Client: The target is a universal stress protein from Chloroflexota: MFQKLLIPLDGSPFGELTLRYARSLARQYQSHLLLLHVTTWDWEGEMRAEMPSAERAAQAHETHDASQYLREKEQALRDEGYTVTAVIRKGEPVHEMILDTAVTENADTIIMSTHGFTGLKRLMFGNVAEKVISRATIPVLLIRPPDN

The starting design is a 72-residue minibinder: MKPKAKKIKEYPSGATIFTFEKEDLKEYLDEVYVKLILDKKVVALSIDGKKPDIDAILEALEDFVEIAKKLQ

Backbone model:
Amino acid sequence: MFQKLLIPLDGSPFGELTLRYARSLARQYQSHLLLLHVTTWDWEGEMRAEMPSAERAAQAHETHDASQYLREKEQALRDEGYTVTAVIRKGEPVHEMILDTAVTENADTIIMSTHGFTGLKRLMFGNVAEKVISRATIPVLLIRPPDN
Amino acid sequence: MKPKAKKIKEYPSGATIFTFEKEDLKEYLDEVYVKLILDKKVVALSIDGKKPDIDAILEALEDFVEIAKKLQ
Repeated sequence: MFQKLLIPLDGSPFGELTLRYARSLARQYQSHLLLLHVTTWDWEGEMRAEMPSAERAAQAHETHDASQYLREKEQALRDEGYTVTAVIRKGEPVHEMILDTAVTENADTIIMSTHGFTGLKRLMFGNVAEKVISRATIPVLLIRPPDN
Repeated sequence: MKPKAKKIKEYPSGATIFTFEKEDLKEYLDEVYVKLILDKKVVALSIDGKKPDIDAILEALEDFVEIAKKLQ
């Protein structure tokens, strides 16, 4: 338990609180931190032949920003001395991508917030977190941010 | 009436570790800031009646994990 921590991140401020707990666990158990971002955009398919509307270009920009966020967090954690890997997955629904990544990467724990997932500004114990909890075969550490 | 939670350990900081059944999770969503959700049980870590002091919660984390391992 707590040897390989899967941490889904969506770029919201709630991810920073989640990472505080992940840091503490990783210092204690020498954990591997696995950062995950799930995107629904297929930039490769859209770049290929049916090049897109301005809306597709805007979606590509948003996906690039999220990838850069994840790489920045990966580098910051690595600079702090943690063992960390960043993974970007494309697909829907987001909860299935999280659960599938936990299996394929051999994570033993999922750490996530009740808030701020999948490009939505906030989810309060809602769609993604509830579905992950109901279907997970490994422990889920669920963190509720403070009010305000 | 809230579902039963079982107190396991208290800390001088006011942090408390307790357990409850997974089906009761929704009844504790707003009262517990850190929850480790297992197959049938939840191990929860909170500071009673106050906003979470994250540092106090982090101090209890090792015991929290060890209790969770026994409940798996």

Where do they meet?

Consultant: The binder's third strand pairs with the target strand running from Val140 to Arg144. Its second helix lies across target Arg20, Tyr21 and Gln28 and reaches Met1 and Phe2, while its first helix meets target Phe125, Glu130 and Ile133. All structures and effects here come from prediction, with nothing measured.

Client: Does I57K/E66D/A68T improve binding over the starting design?

Consultant: No, predicted binding declines sharply. In the binder's second helix, Ile57 rests against target Tyr21, while Glu66 and Ala68 only graze the target. The variant cannot be placed reliably. Putting a charge at a hydrophobic contact may be costly, but no swap is isolated.

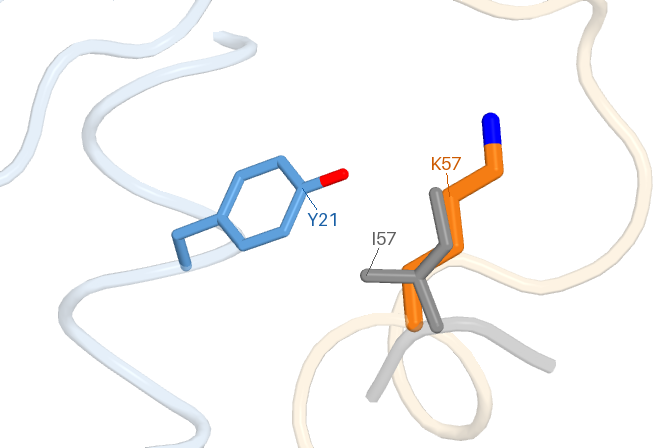
I57K beside target Tyr21, with the old side chain gray, the new one orange and the target's residues blue. Only one of the repeated predictions is pictured each time, with dashes for its possible hydrogen bonds; the text goes by what most predictions agree on, which may be fewer bonds.

Client: Would Y33I/K35F/L36M be preferred over the starting design?

Consultant: Yes, it is predicted to bind better and becomes the working design. Along the binder's strand, Ile33 keeps the backbone bond to target Arg144 but gives up tyrosine's other contacts there. Phe35 meets target Leu142 as lysine did, and Met36 takes over contact with target Phe2 and Leu141. Binder Leu29 and Val32 gain backbone bonds to Arg144. Phenylalanine plausibly suits a leucine neighbor better than lysine does, though the swaps share the credit.

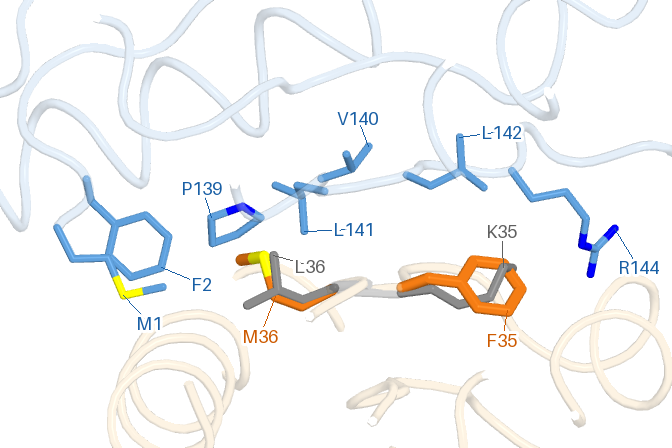
L36M and K35F with target Met1, Phe2, Pro139 to Leu142, and Arg144.

Client: Can L58H out-bind the working design?

Consultant: No, it falls short in the prediction. Binder Leu58, in the second helix, leans on target Tyr21, whereas histidine only brushes target Ser24 and Arg27. Its polar ring seems a poorer partner for the tyrosine.

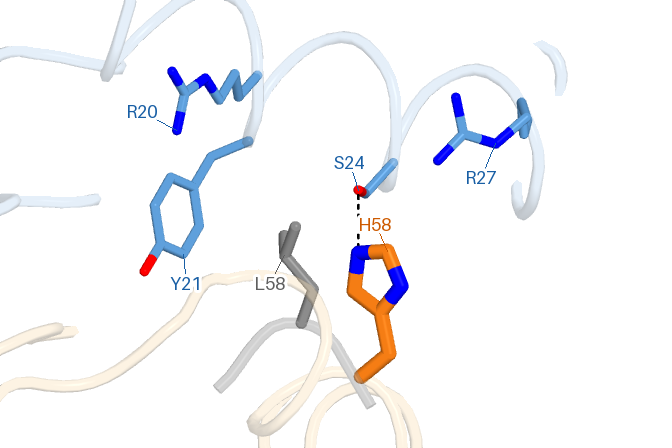
L58H near target Arg20, Tyr21, Ser24 and Arg27.

Client: Does L29P/I54V/L58S leave binding intact?

Consultant: Yes, predicted binding is essentially untouched, and the working design stays. Binder Pro29 retains the backbone bond to target Arg144, and Val54 trades target Leu17 for Tyr21 while keeping Arg20. Binder Ser58 makes no lasting contact, and Ile57 loses Tyr21. Valine may compensate, but leucine at 58 appears dispensable in this combination.

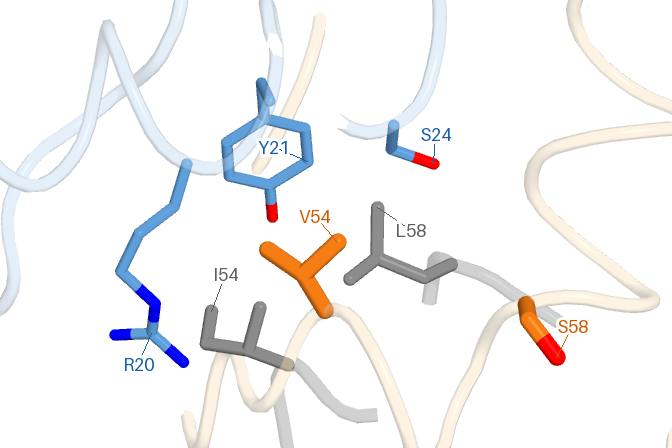
I54V and L58S near target Arg20, Tyr21 and Ser24, with the old binder overlaid on the new pose.

Client: Is binding improved with I37L/L58Y/E66K?

Consultant: No, computed binding drops steeply. Binder Leu37 keeps the strand pairing but loses isoleucine's side-chain contact with target Val140. Binder Tyr58 meets target Arg20 instead of Tyr21, and Lys66 loses glutamate's hydrogen bond to target Tyr29. Any of these could contribute.

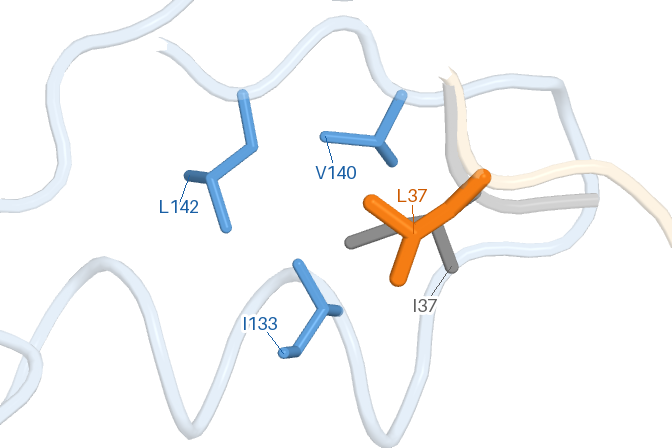
I37L among target Ile133, Val140 and Leu142.

Client: Would D30L/P52L/F64Y be favored for engaging the target?

Consultant: No, the working design is predicted to bind far better. The binder shifts to a different pose. Its Leu30 loses the backbone bond to target Arg144, loop residue Leu52 meets target Tyr21 and Ile143 instead of Pro146, and Tyr64 loses phenylalanine's contact with target Leu141. An added hydroxyl may suit that hydrophobic spot poorly, but the shift obscures the cause.

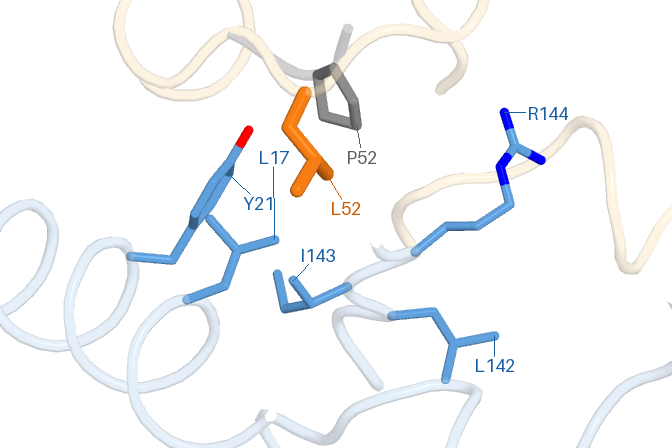
P52L near target Leu17, Tyr21 and Leu142 to Arg144, with the old binder overlaid on the new pose.

Client: Can Q72A beat the working design?

Consultant: No, the predictions tie, so the swap is not kept. The binder's last residue touches target Met1 as either glutamine or alanine, suggesting that the long polar side chain adds little.

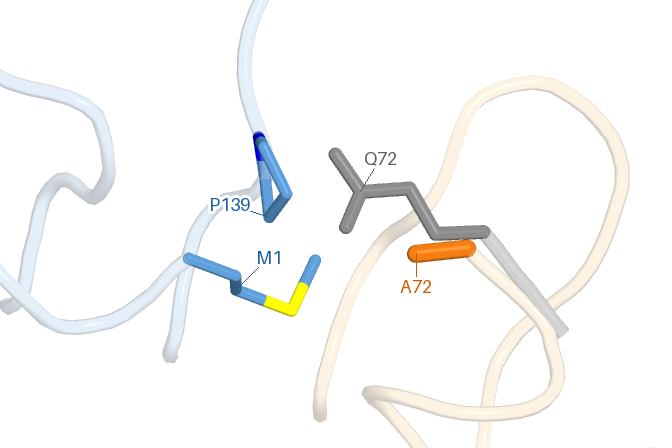
Q72A near target Met1 and Pro139.

Client: Does V32D/I54P/E62D preserve binding?

Consultant: No, it impairs predicted binding. Binder Asp32 forms a salt bridge with target Arg144, and Asp62 hydrogen-bonds to target Gln28 and Tyr29. However, binder Pro54 loses target Leu17, Ile33 loses its backbone bond to Arg144, and the salt bridge from Asp55 to target Arg20 disappears. The new polar contacts apparently cannot offset the disturbed strand and helix.

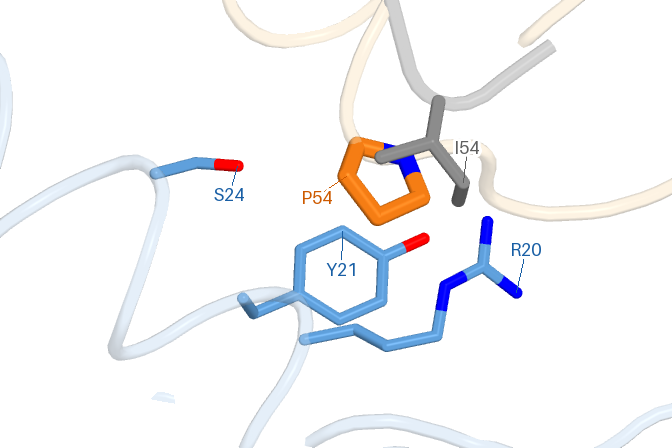
I54P near target Arg20, Tyr21 and Ser24, with the old binder overlaid on the new pose.

Client: Does the L29Y/M36K/K51S version bind more strongly?

Consultant: No, predicted binding declines greatly. The pose changes, with binder Tyr29 adding contacts to target Thr114, Glu130, Ile133 and Leu142, and Ser51 remaining peripheral like the lysine it replaces. Binder Lys36 leaves target Phe2 and Leu141 for Thr137 to Pro139. A charge probably fits that hydrophobic patch badly, although the tyrosine could also drive the shift.

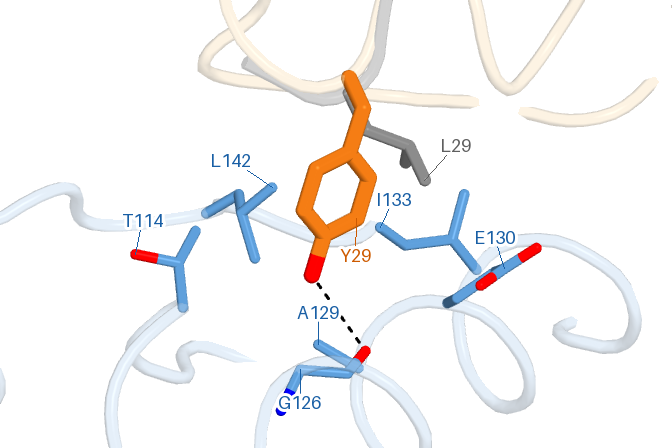
L29Y near target Thr114, Glu130, Ile133 and Leu142, with the old binder overlaid on the new pose.

Client: Would L25N/M36F/K69H be preferred?

Consultant: No, the predictions strongly favor the working design. Binder Asn25 barely reaches target Ile133, which leucine lay against. Binder Phe36 meets target Pro139 instead of Phe2 and Leu141, and His69 only skims target Met1, where lysine also reached Phe2 and Tyr29. Hydrophobic contact thins in several places, so the blame cannot be assigned.

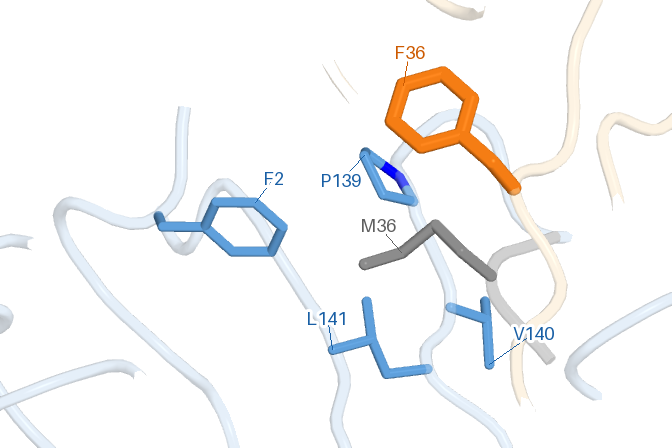
M36F near target Phe2, Pro139, Val140 and Leu141.

Client: Can E62S/K69I/Q72M out-bind the working design?

Consultant: No, it is expected to tie and is not adopted. Binder Ser62 stays against target Gln28 and adds a hydrogen bond. Binder Ile69 keeps target Met1 and Phe2 but not Tyr29, while Met72 leaves Met1. Other contacts come and go, and this end of the helix seems to accept some variety.

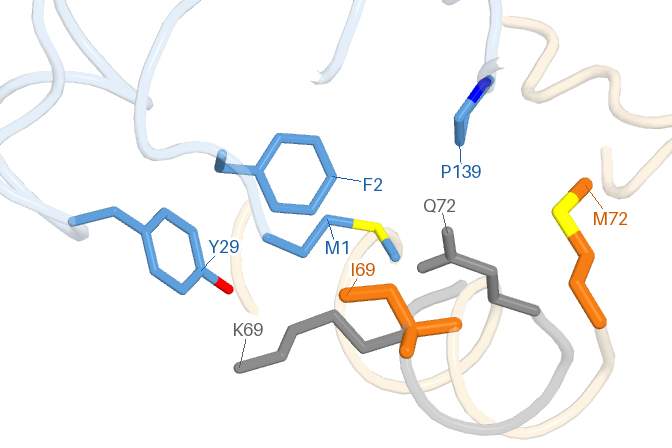
K69I and Q72M near target Met1, Phe2, Tyr29 and Pro139.

Client: Does D30K/E31G/V34P leave binding intact?

Consultant: No, modelled binding is impaired. Binder Lys30 loses the backbone bond to target Arg144, and Gly31 loses an already faint contact there. In the binder's strand, Pro34 keeps target Tyr21 but loses Leu141. Proline generally suits strands poorly, and lysine may be repelled by the arginine, though neither is tested alone.

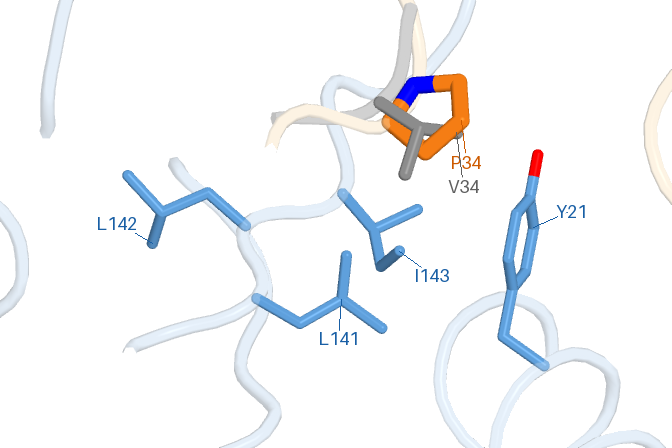
V34P near target Tyr21, Leu141, Leu142 and Ile143.

Client: Does L58F improve binding?

Consultant: Yes, predicted binding improves, and this becomes the working design. Where binder Leu58 met only target Tyr21, phenylalanine spans Arg20, Tyr21 and Ser24. Binder Met36 also gains target Met1. The broad nonpolar ring probably covers this helix face more fully. Aromatic character alone seems insufficient, given the histidine result.

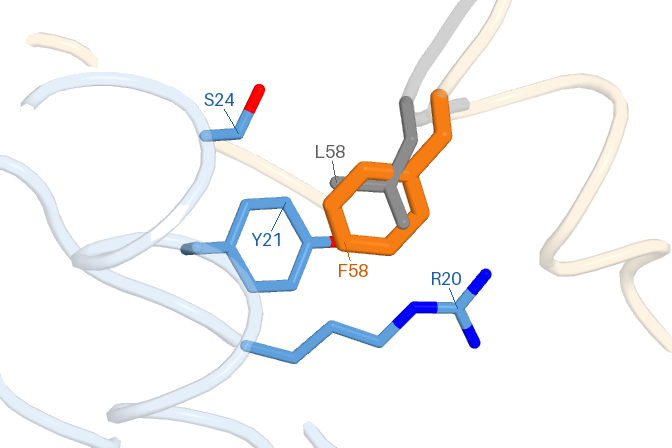
L58F beside target Arg20, Tyr21 and Ser24.

Client: Would K69P be preferred over that?

Consultant: No, the working design is predicted to bind better. Binder Pro69 keeps target Met1 and trades Tyr29 for Phe2, while binder Met36 and Gln72 both lose Met1. Since isoleucine was tolerated here in combination, proline distorting the helix end is a likelier cause than the lost charge.

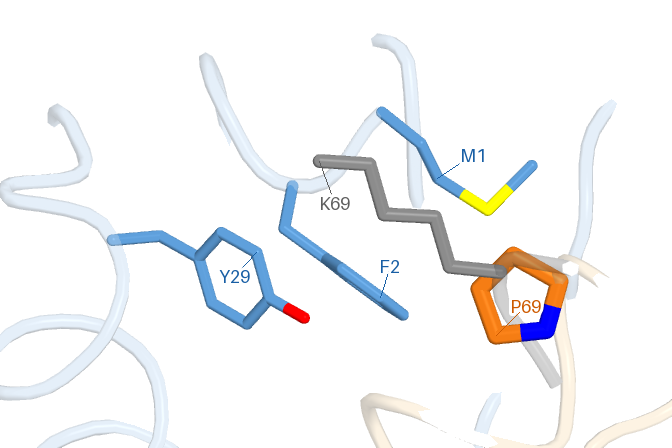
K69P near target Met1, Phe2 and Tyr29.

Client: Can D30E/V34L/I37Q outdo the working design?

Consultant: No, it falls far short in the prediction. Binder Glu30 trades the bond to target Arg144 for contact with Met124, and Leu34 loses target Leu141. Binder Gln37 keeps the strand pairing and bonds to the backbone of target Ile133, but leaves Leu142. Valine and isoleucine favor strands and may fit this hydrophobic surface better.

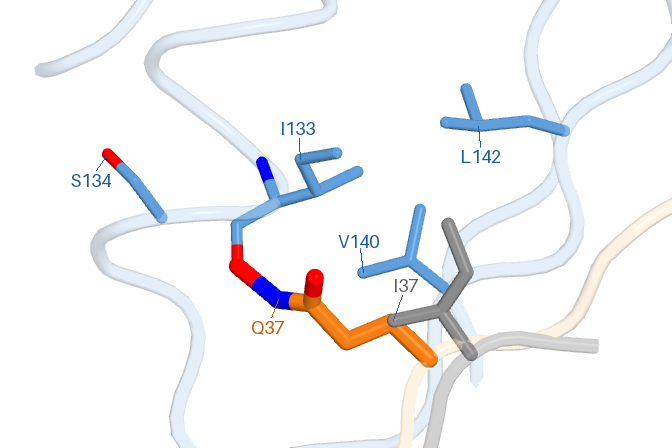
I37Q among target Ile133, Ser134, Val140 and Leu142.

Client: Does binding survive I33P/F58M/V65S?

Consultant: No, predicted binding is severely impaired. Binder Pro33 keeps its backbone bond to target Arg144, but Val32 loses its own. Binder Met58 retains target Tyr21 and Ser24 without Arg20, and Ser65 gives up valine's contacts with target Phe2, Leu25 and Tyr29. Leaving that hydrophobic cluster uncovered is one plausible cost.

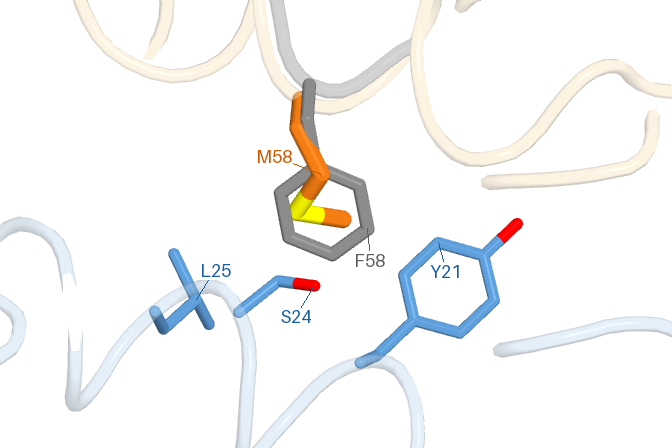
F58M near target Tyr21, Ser24 and Leu25, with the old binder overlaid on the new pose.

Client: Is binding improved by F35N?

Consultant: No, predicted binding declines sharply. Binder Phe35 both pairs with the backbone of target Leu142 and lies against its side chain. With asparagine, no dependable arrangement emerges. Lysine also made those contacts, so the position probably needs substantial nonpolar surface and a liking for strands, both of which asparagine lacks.

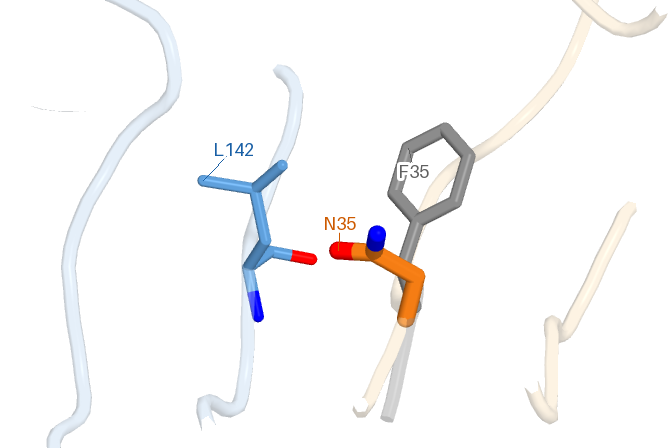
F35N beside target Leu142, with the variant overlaid on the earlier design's pose.

Client: Would I33W be preferred?

Consultant: No, neither is predicted to bind better, so isoleucine stays. Binder Trp33 keeps the backbone bond to target Arg144 and adds contact with Arg144, Pro145 and Pro146, while binder Val34 loses target Leu141. The backbone appears to matter more here than side-chain bulk.

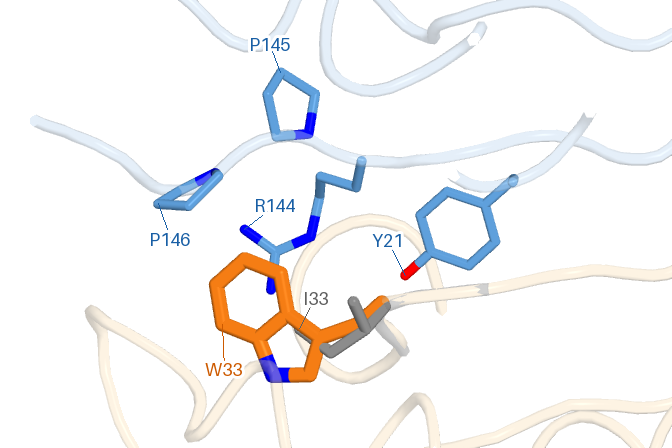
I33W near target Tyr21, Arg144, Pro145 and Pro146.

Client: Which design is best overall?

Consultant: The one carrying Y33I/K35F/L36M/L58F, which has a confidently modelled interface and is predicted to bind far better than the start: MKPKAKKIKEYPSGATIFTFEKEDLKEYLDEVIVFMILDKKVVALSIDGKKPDIDAIFEALEDFVEIAKKLQ

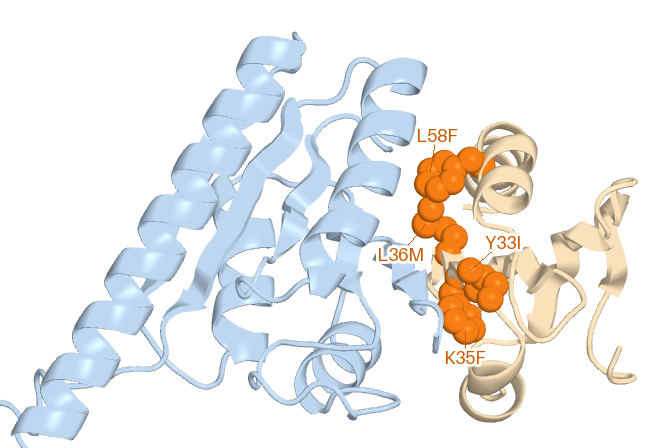
The whole final complex, with the target pale blue, the binder pale orange and the side chains that differ from the start as orange spheres.

Client: What does this target want from a binder?

Consultant: The predictions favor a strand paired with target Val140 to Arg144 and lined with nonpolar side chains. On the binder, that means valine at 34, phenylalanine at 35 against target Leu142, methionine at 36 against target Phe2 and Leu141, and isoleucine at 37 beside target Ile133. The preceding turn should keep its backbone bonds to target Arg144.

Alongside, they favor a helix with phenylalanine at binder position 58 over target Arg20, Tyr21 and Ser24, supported by hydrophobic residues at 57, 61, 64 and 65. Salt bridges from binder Lys26 to target Glu130 and from binder Asp55 to target Arg20 flank the site, though their value is untested. Binder positions 33 and 72 allow some freedom.

Single swaps argue against asparagine at 35, histidine at 58 and proline at 69. Combined swaps suggest, less firmly, avoiding prolines in the strand and polar or charged replacements at 25, 36, 37, 57 and 65.